Scientist: The surface this binder covers on bacterial 7-carboxy-7-deazaguanine synthase is mostly loops, with some strand and a little helix. The target is: MEEFYTIQGEGFNSGKAAYFIRLGGCDVGCHWCDVKESWDANLHPLTSTDKIVENAIQYPGKAVVVTGGEPLIYNLNNLTQQLKAKGIVTFIETSGAYPLSGNWDWICLSPKKFKAPRKDIAPFANELKVIVFNKSDFIWAEEHAAMVSPTCKLYLQPEWSKSAEMTPLIINYVMNNPKWEISLQTHKFLNIP

The starting 63-residue minibinder is: QNLSPEERAETRDYIAFLERQMEEARRQIEAARAAGDPKRTRRLELDLQELMIDRSLIVGALQ

Predicted structure:
Amino acid sequence: MEEFYTIQGEGFNSGKAAYFIRLGGCDVGCHWCDVKESWDANLHPLTSTDKIVENAIQYPGKAVVVTGGEPLIYNLNNLTQQLKAKGIVTFIETSGAYPLSGNWDWICLSPKKFKAPRKDIAPFANELKVIVFNKSDFIWAEEHAAMVSPTCKLYLQPEWSKSAEMTPLIINYVMNNPKWEISLQTHKFLNIP
Amino acid sequence: QNLSPEERAETRDYIAFLERQMEEARRQIEAARAAGDPKRTRRLELDLQELMIDRSLIVGALQ
């Protein structure tokens, strides 16, 4: 796990200060993954919740972003309940591949290739942010746009290392399909976490 | 599984990209440890873990 206070760099909430909680561990379809301790969400959240909340309330931003590999492998109900009791706005970034837990003011859906978001999560997304690595990813992005609500904010973001190649293609796509907006990783330009 | 030849080529390119990113992350972890920067080391370890998971999913899609 990693915690830090910085500026949100991507998507709809870009430019807003928040306390980031980046959860470690994985299991987005990996049976042979050797990170067994991270799989036990019931042990991890209970042990560290009070400390996380204590750290988060020290900052004036009054906002928490929960992210990671996949934060929904953990049960986030207790953490988000305590954060909201302290008047903190709660944000999550998730692939949507796991059952939803927690109480969120903003849900950012960032799908992983070959692991579809659950149909019981996609309608609740406030933001869909699709990472574009190649041209076929525009079709893949449209498939996910069909799964989310009509009010969901739609973002195309170039893969950081491909941004010189993909950014012009994304600009052209957005200009021809204006329901989409471009998202940049502004924190990388600002040299912040 | 039933990927077109073009889709298979794109998928192999994406795997190769992820493998390069993983190699770079490993180099940066070594440098951060040598510099005695535990916060940066932990950030890079989480970055590497995410790359490994993504690669595993995508390799599985090729079979």

Colleague: Two binder helices lie against that surface. All structures and binding effects here are computed estimates, untested by experiment.

Scientist: Do L3H and L57I do anything to binding?

Colleague: Yes, they are predicted to weaken it. The binder's loop residue Leu3 grazes target Phe114, and Leu57 in helix 2 rests against target Lys115. The variant has no reliable placement, so the cause is unclear.

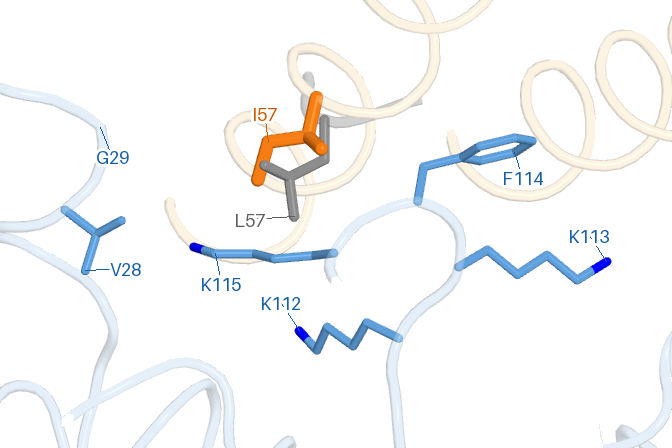
L57I near target Lys112 and Lys115, with the old side chain gray, the new one orange and target residues blue. Each close-up shows one of several predicted models, with close polar atoms joined by dashes; the description keeps to bonds found in a majority of the models.

Scientist: I need a binder at least as good as the baseline. Does D13E with I58A clear that bar?

Colleague: Yes, it is predicted to surpass it, becoming the baseline. In helix 1, the longer Glu13 brushes target Lys162 as well as Phe133. In helix 2, Ala58 keeps isoleucine's contact with target Phe114, which the binder's Tyr14 now also reaches. Less bulk may let the helices settle closer, though either replacement could be responsible.

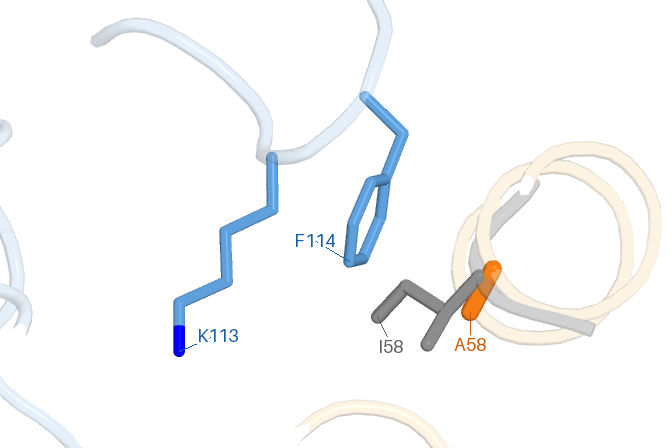
I58A beside target Lys113 and Phe114.

Scientist: Would you keep R43Y with E50F, or drop it?

Colleague: Drop it; predicted binding suffers badly. These helix 2 positions lose their salt bridges to target Glu2 and Arg22, respectively. The rings find contacts, but the binder shifts and its Asp47 also loses Arg22. Packing seems a poor substitute for paired charges.

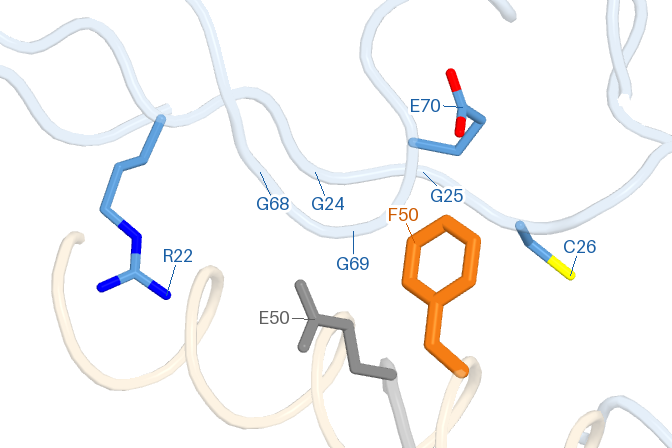
E50F near target Arg22, Gly25 and Gly69.

Scientist: What happens to binding with E13F and A58S?

Colleague: It likely falls sharply, and no dependable pose emerges. Position 13 loses its negative charge near target Lys162, while position 58 turns polar against target Phe114. Either might hurt.

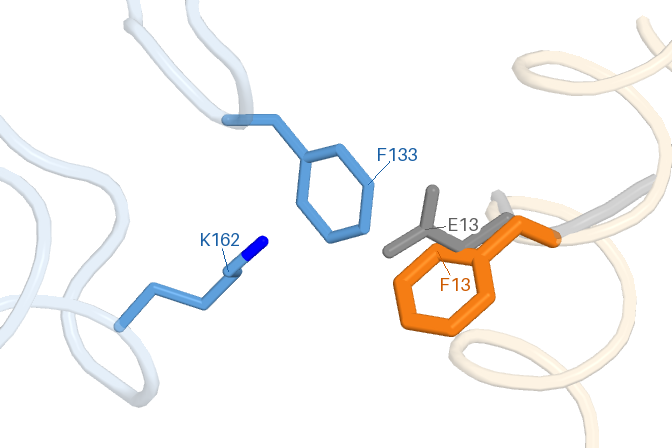
E13F, overlaid on the earlier design's pose, near target Phe133 and Lys162.

Scientist: Would Q49E with D54N count as affinity-maturing?

Colleague: Yes, predicted affinity improves, making this the baseline. In helix 2, Glu49 keeps glutamine's hydrogen bond to the target's Gly25 backbone and packs against Gly24. Neutral Asn54 gives up a salt bridge to target Lys112, but the binder's Glu50 picks one up, perhaps compensating.

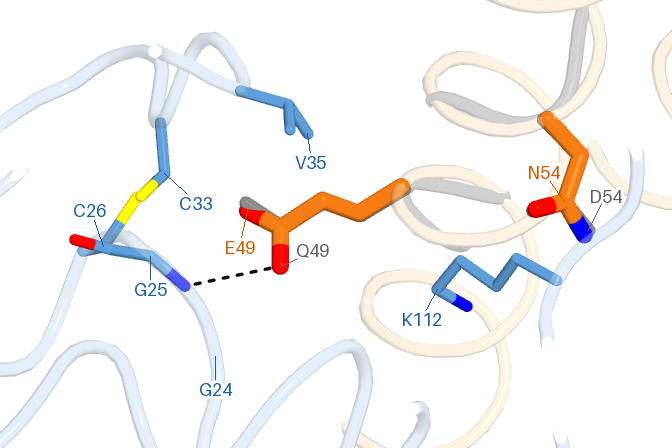
Q49E and D54N near target Gly24, Gly25 and Lys112.

Scientist: Do N54L and A58V affect binding?

Colleague: Yes, the prediction is weaker binding. Leu54, like asparagine, only grazes target Lys112, and Val58 still meets target Phe114. The contacts explain little, although both leucine and valine are less polar or bulkier than what they replace.

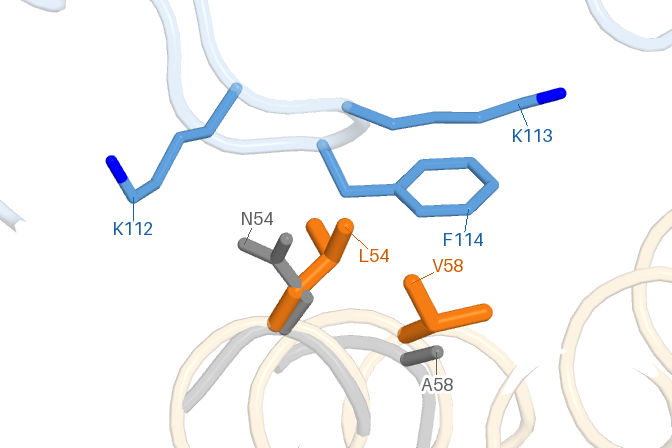
A58V and N54L near target Lys112, Lys113 and Phe114.

Scientist: Does L46F with I53V at least match the baseline?

Colleague: No, it is predicted to fall far short. In helix 2, Phe46 spreads beyond leucine's contacts with target Glu2 and Arg22, while Val53 trades isoleucine's contact with target Trp32 for Lys112. The binder also loses Arg43's backbone hydrogen bond to Arg22 and Glu50's bridge to Lys112, so extra packing may come at the expense of polar contacts.

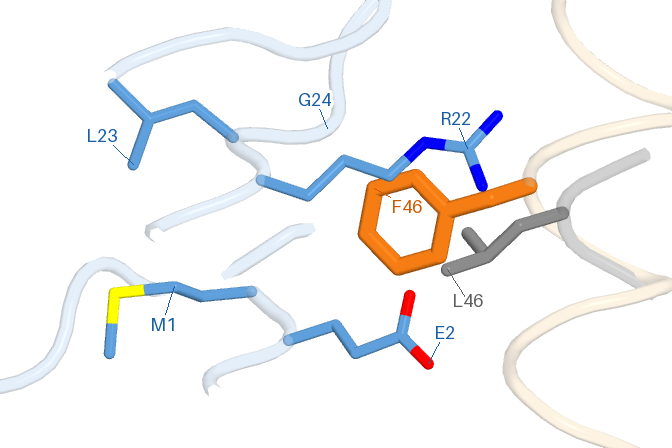
L46F near target Met1, Glu2 and Arg22.

Scientist: Keep or drop E13D with L46E?

Colleague: Drop it; modelled binding is far worse, with no trustworthy pose. The baseline's Glu13 now bridges to target Lys162, which shorter aspartate may struggle to reach. Glu46 could also put like charges together, since leucine sits against target Glu2.

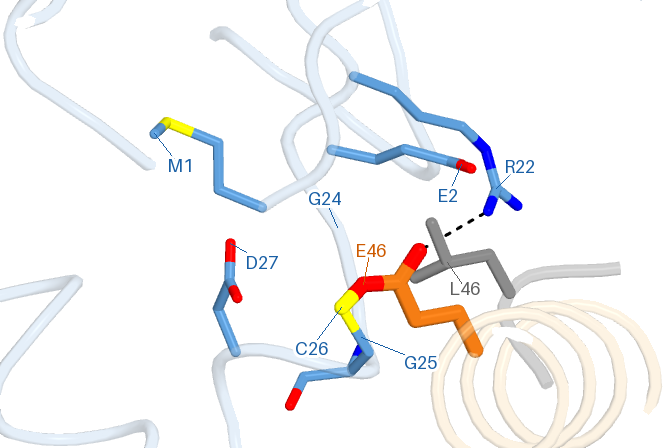
L46E near target Glu2 and Arg22.

Scientist: What happens with R43Y and L46E?

Colleague: Binding likely drops steeply, and the placement is again uncertain. Removing the binder's Arg43 while adding an acid would plausibly turn attraction to target Glu2 into repulsion.

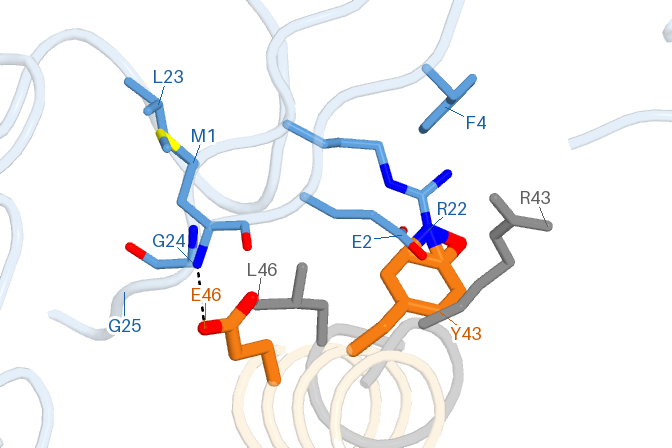
R43Y and L46E near target Glu2 and Arg22.

Scientist: Would L46F with D47E mature affinity?

Colleague: No, it greatly erodes predicted affinity. Phe46 again touches more target, but Glu47 loses aspartate's salt bridge to target Arg22, and the binder's Arg43 comes close to that like charge. Keeping an acid apparently isn't enough when the local geometry changes.

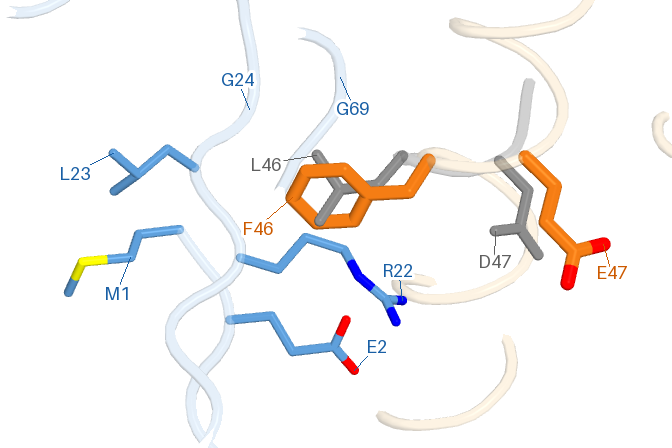
L46F and D47E near target Glu2 and Arg22.

Scientist: Do M52L and L57K make any difference?

Colleague: Yes, they weaken predicted binding greatly. Position 52 in helix 2 has no lasting target contact either way. Leu57 packs against target Lys112 and Lys115, whereas Lys57 keeps only Lys115. Leucine may suit their hydrocarbon stems, while another positive charge could be repelled.

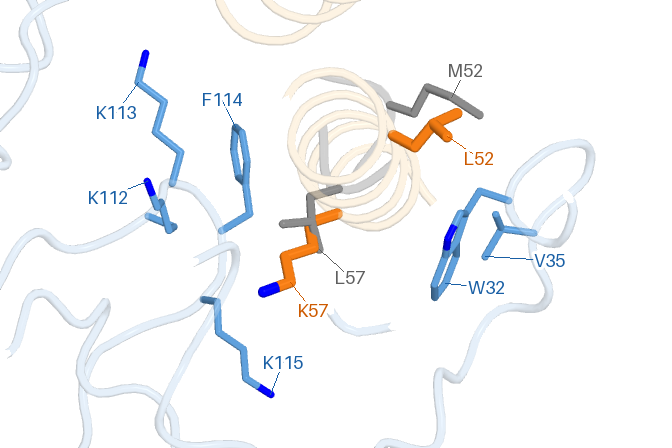
L57K and M52L near target Trp32, Lys112 and Lys115.

Scientist: Is D47G with L57Y at least as good as the baseline?

Colleague: No, it falls short in the prediction. Tyr57 retains both lysine contacts and adds a hydrogen bond to target Asp27. But Gly47 forfeits the bridge to target Arg22, and glycine tends to destabilize helices, which may outweigh that gain.

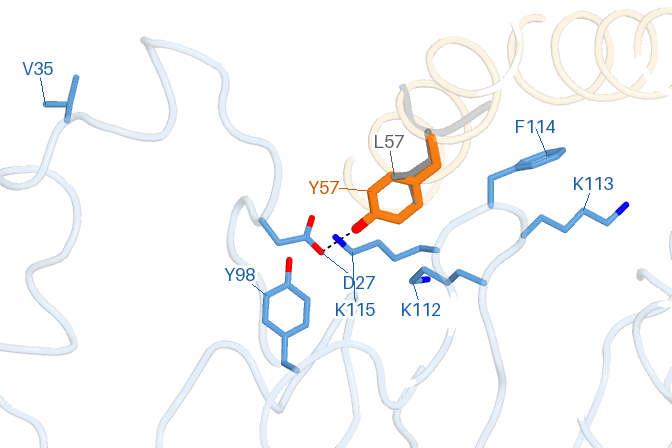
L57Y near target Asp27, Lys112 and Lys115.

Scientist: Would you keep E49L with A58L?

Colleague: I'd drop it; predicted binding suffers heavily, without a credible pose. Leucine's side chain cannot replace Glu49's hydrogen bond to target Gly25, and Leu58 may crowd target Phe114.

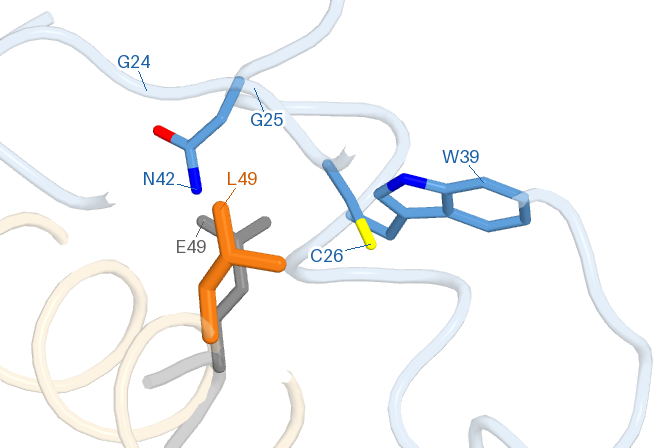
E49L near target Gly24, Gly25 and Cys26.

Scientist: What becomes of binding with E13L, M52I and A61S?

Colleague: It likely goes down. Leu13 loses glutamate's contacts with target Phe133 and Lys162, a plausible cause, though the binder's Glu50 also loses target Lys112. Ile52 stays clear of the target, and Ser61, near the end of helix 2, keeps alanine's contact with target Phe114.

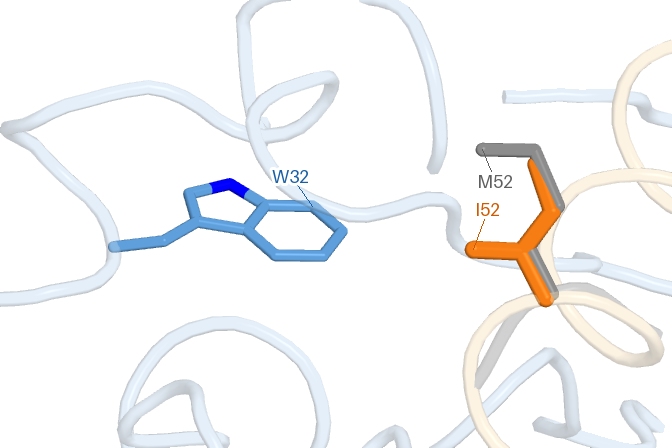
M52I with target Trp32.

Scientist: Are K39Y and A58I affinity-maturing?

Colleague: No, computed affinity declines sharply. In helix 2, Tyr39 only skims target Glu2, as lysine does. Ile58 adds contact with target Lys113, but the binder's Thr11 loses Phe114 and Arg43 loses its backbone bond to Arg22. Bulk at 58 may push neighbours away.

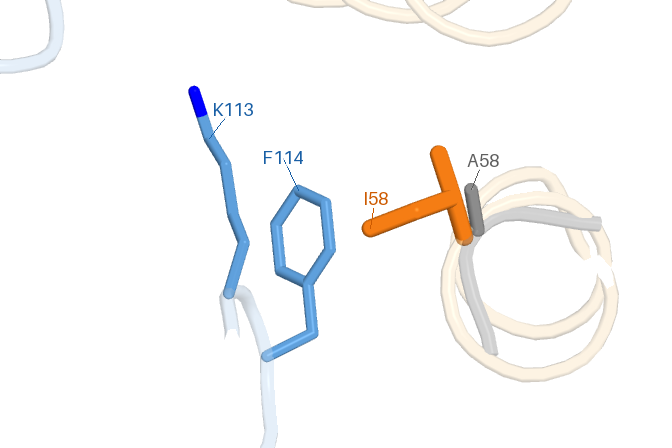
A58I beside target Lys113 and Phe114.

Scientist: Do D47W and E50D change binding?

Colleague: Yes, it is expected to be much weaker. Trp47 finds no stable partner, and the shorter Asp50 keeps target Lys112 but misses Arg22. That leaves Arg22 without its salt bridges to the binder, the likely cost.

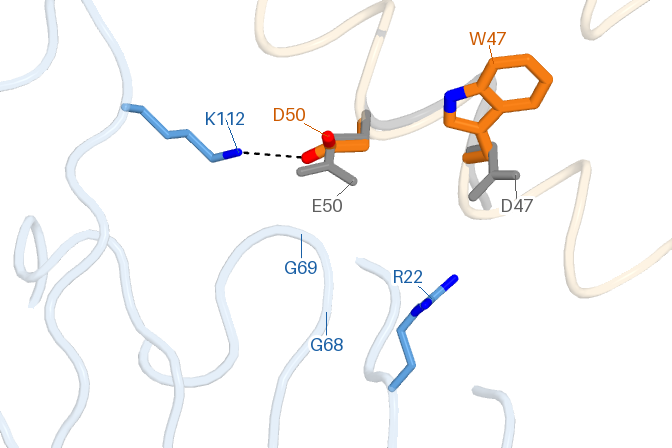
E50D and D47W near target Arg22 and Lys112.

Scientist: Does the variant with Y14W, F17S and N54D clear the bar?

Colleague: Yes, it beats the baseline in predicted binding and replaces it. In helix 1, Trp14 keeps target Phe133 and trades Lys113 for Glu159. Ser17 also keeps Phe133, and hydrogen-bonds to target Ser161 where phenylalanine merely packed. The binder's Gln21 gains a hydrogen bond to Glu159, and Asp54 regains Lys112. The small serine may make room for tryptophan, but the credit can't be divided.

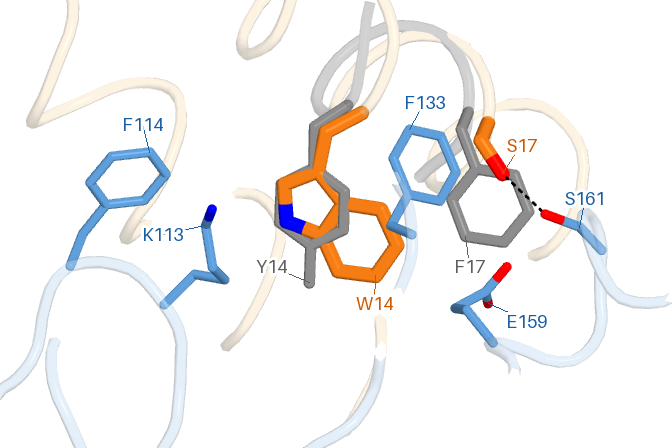
Y14W and F17S near target Phe133, Glu159 and Ser161.

Scientist: Keep or drop K39R, R43M and L46S together?

Colleague: Drop them; modelled binding suffers. Arg39 gains a hydrogen bond to the target's Glu3 backbone, and Ser46 makes a backbone bond with target Arg22. However, Met43 keeps arginine's packing without its salt bridge to target Glu2, and the binder's Glu49 loses Gly25. Those losses probably dominate.

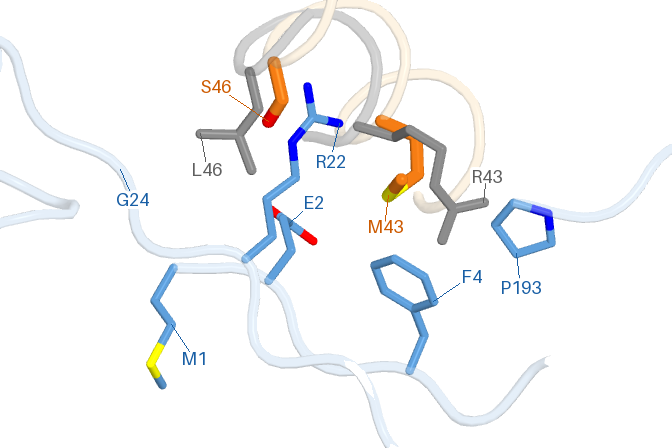
R43M and L46S near target Glu2, Arg22 and Pro193.

Scientist: Which design is best overall?

Colleague: The one carrying D13E, Y14W, F17S, Q49E and I58A, with Asp54 restored. It has a confidently modelled interface and is predicted to bind far better than the start: QNLSPEERAETREWIASLERQMEEARRQIEAARAAGDPKRTRRLELDLEELMIDRSLAVGALQ

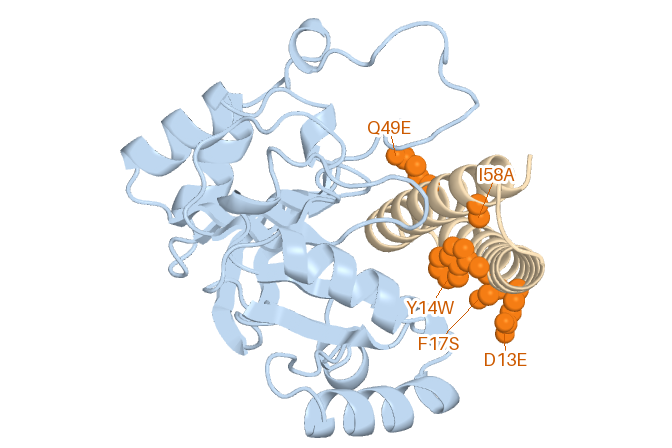
The final complex, with the target pale blue, the binder pale orange and side chains that differ from the start as orange spheres.

Scientist: So what does this target want from a binder?

Colleague: The predictions favor matched charges along helix 2: Arg43 facing target Glu2, Asp47 and Glu50 facing Arg22, and Asp54 facing Lys112, though asparagine is tolerated there. They favor Glu49 bonding to the target's Gly25 backbone, medium hydrophobic residues at binder positions 46, 53 and 57, and alanines at 58 and 61 against target Phe114.

On helix 1, they favor Glu13 reaching target Lys162, Trp14 against Phe133, and polar Glu10, Ser17 and Gln21 bonding to target Ser136, Ser161 and Glu159, respectively.

Replacements always come in combination, so these preferences are inferences. They argue against bulk at binder position 58, a ring or acid at 46, positive charge at 57, and removing or resizing the acids around target Arg22.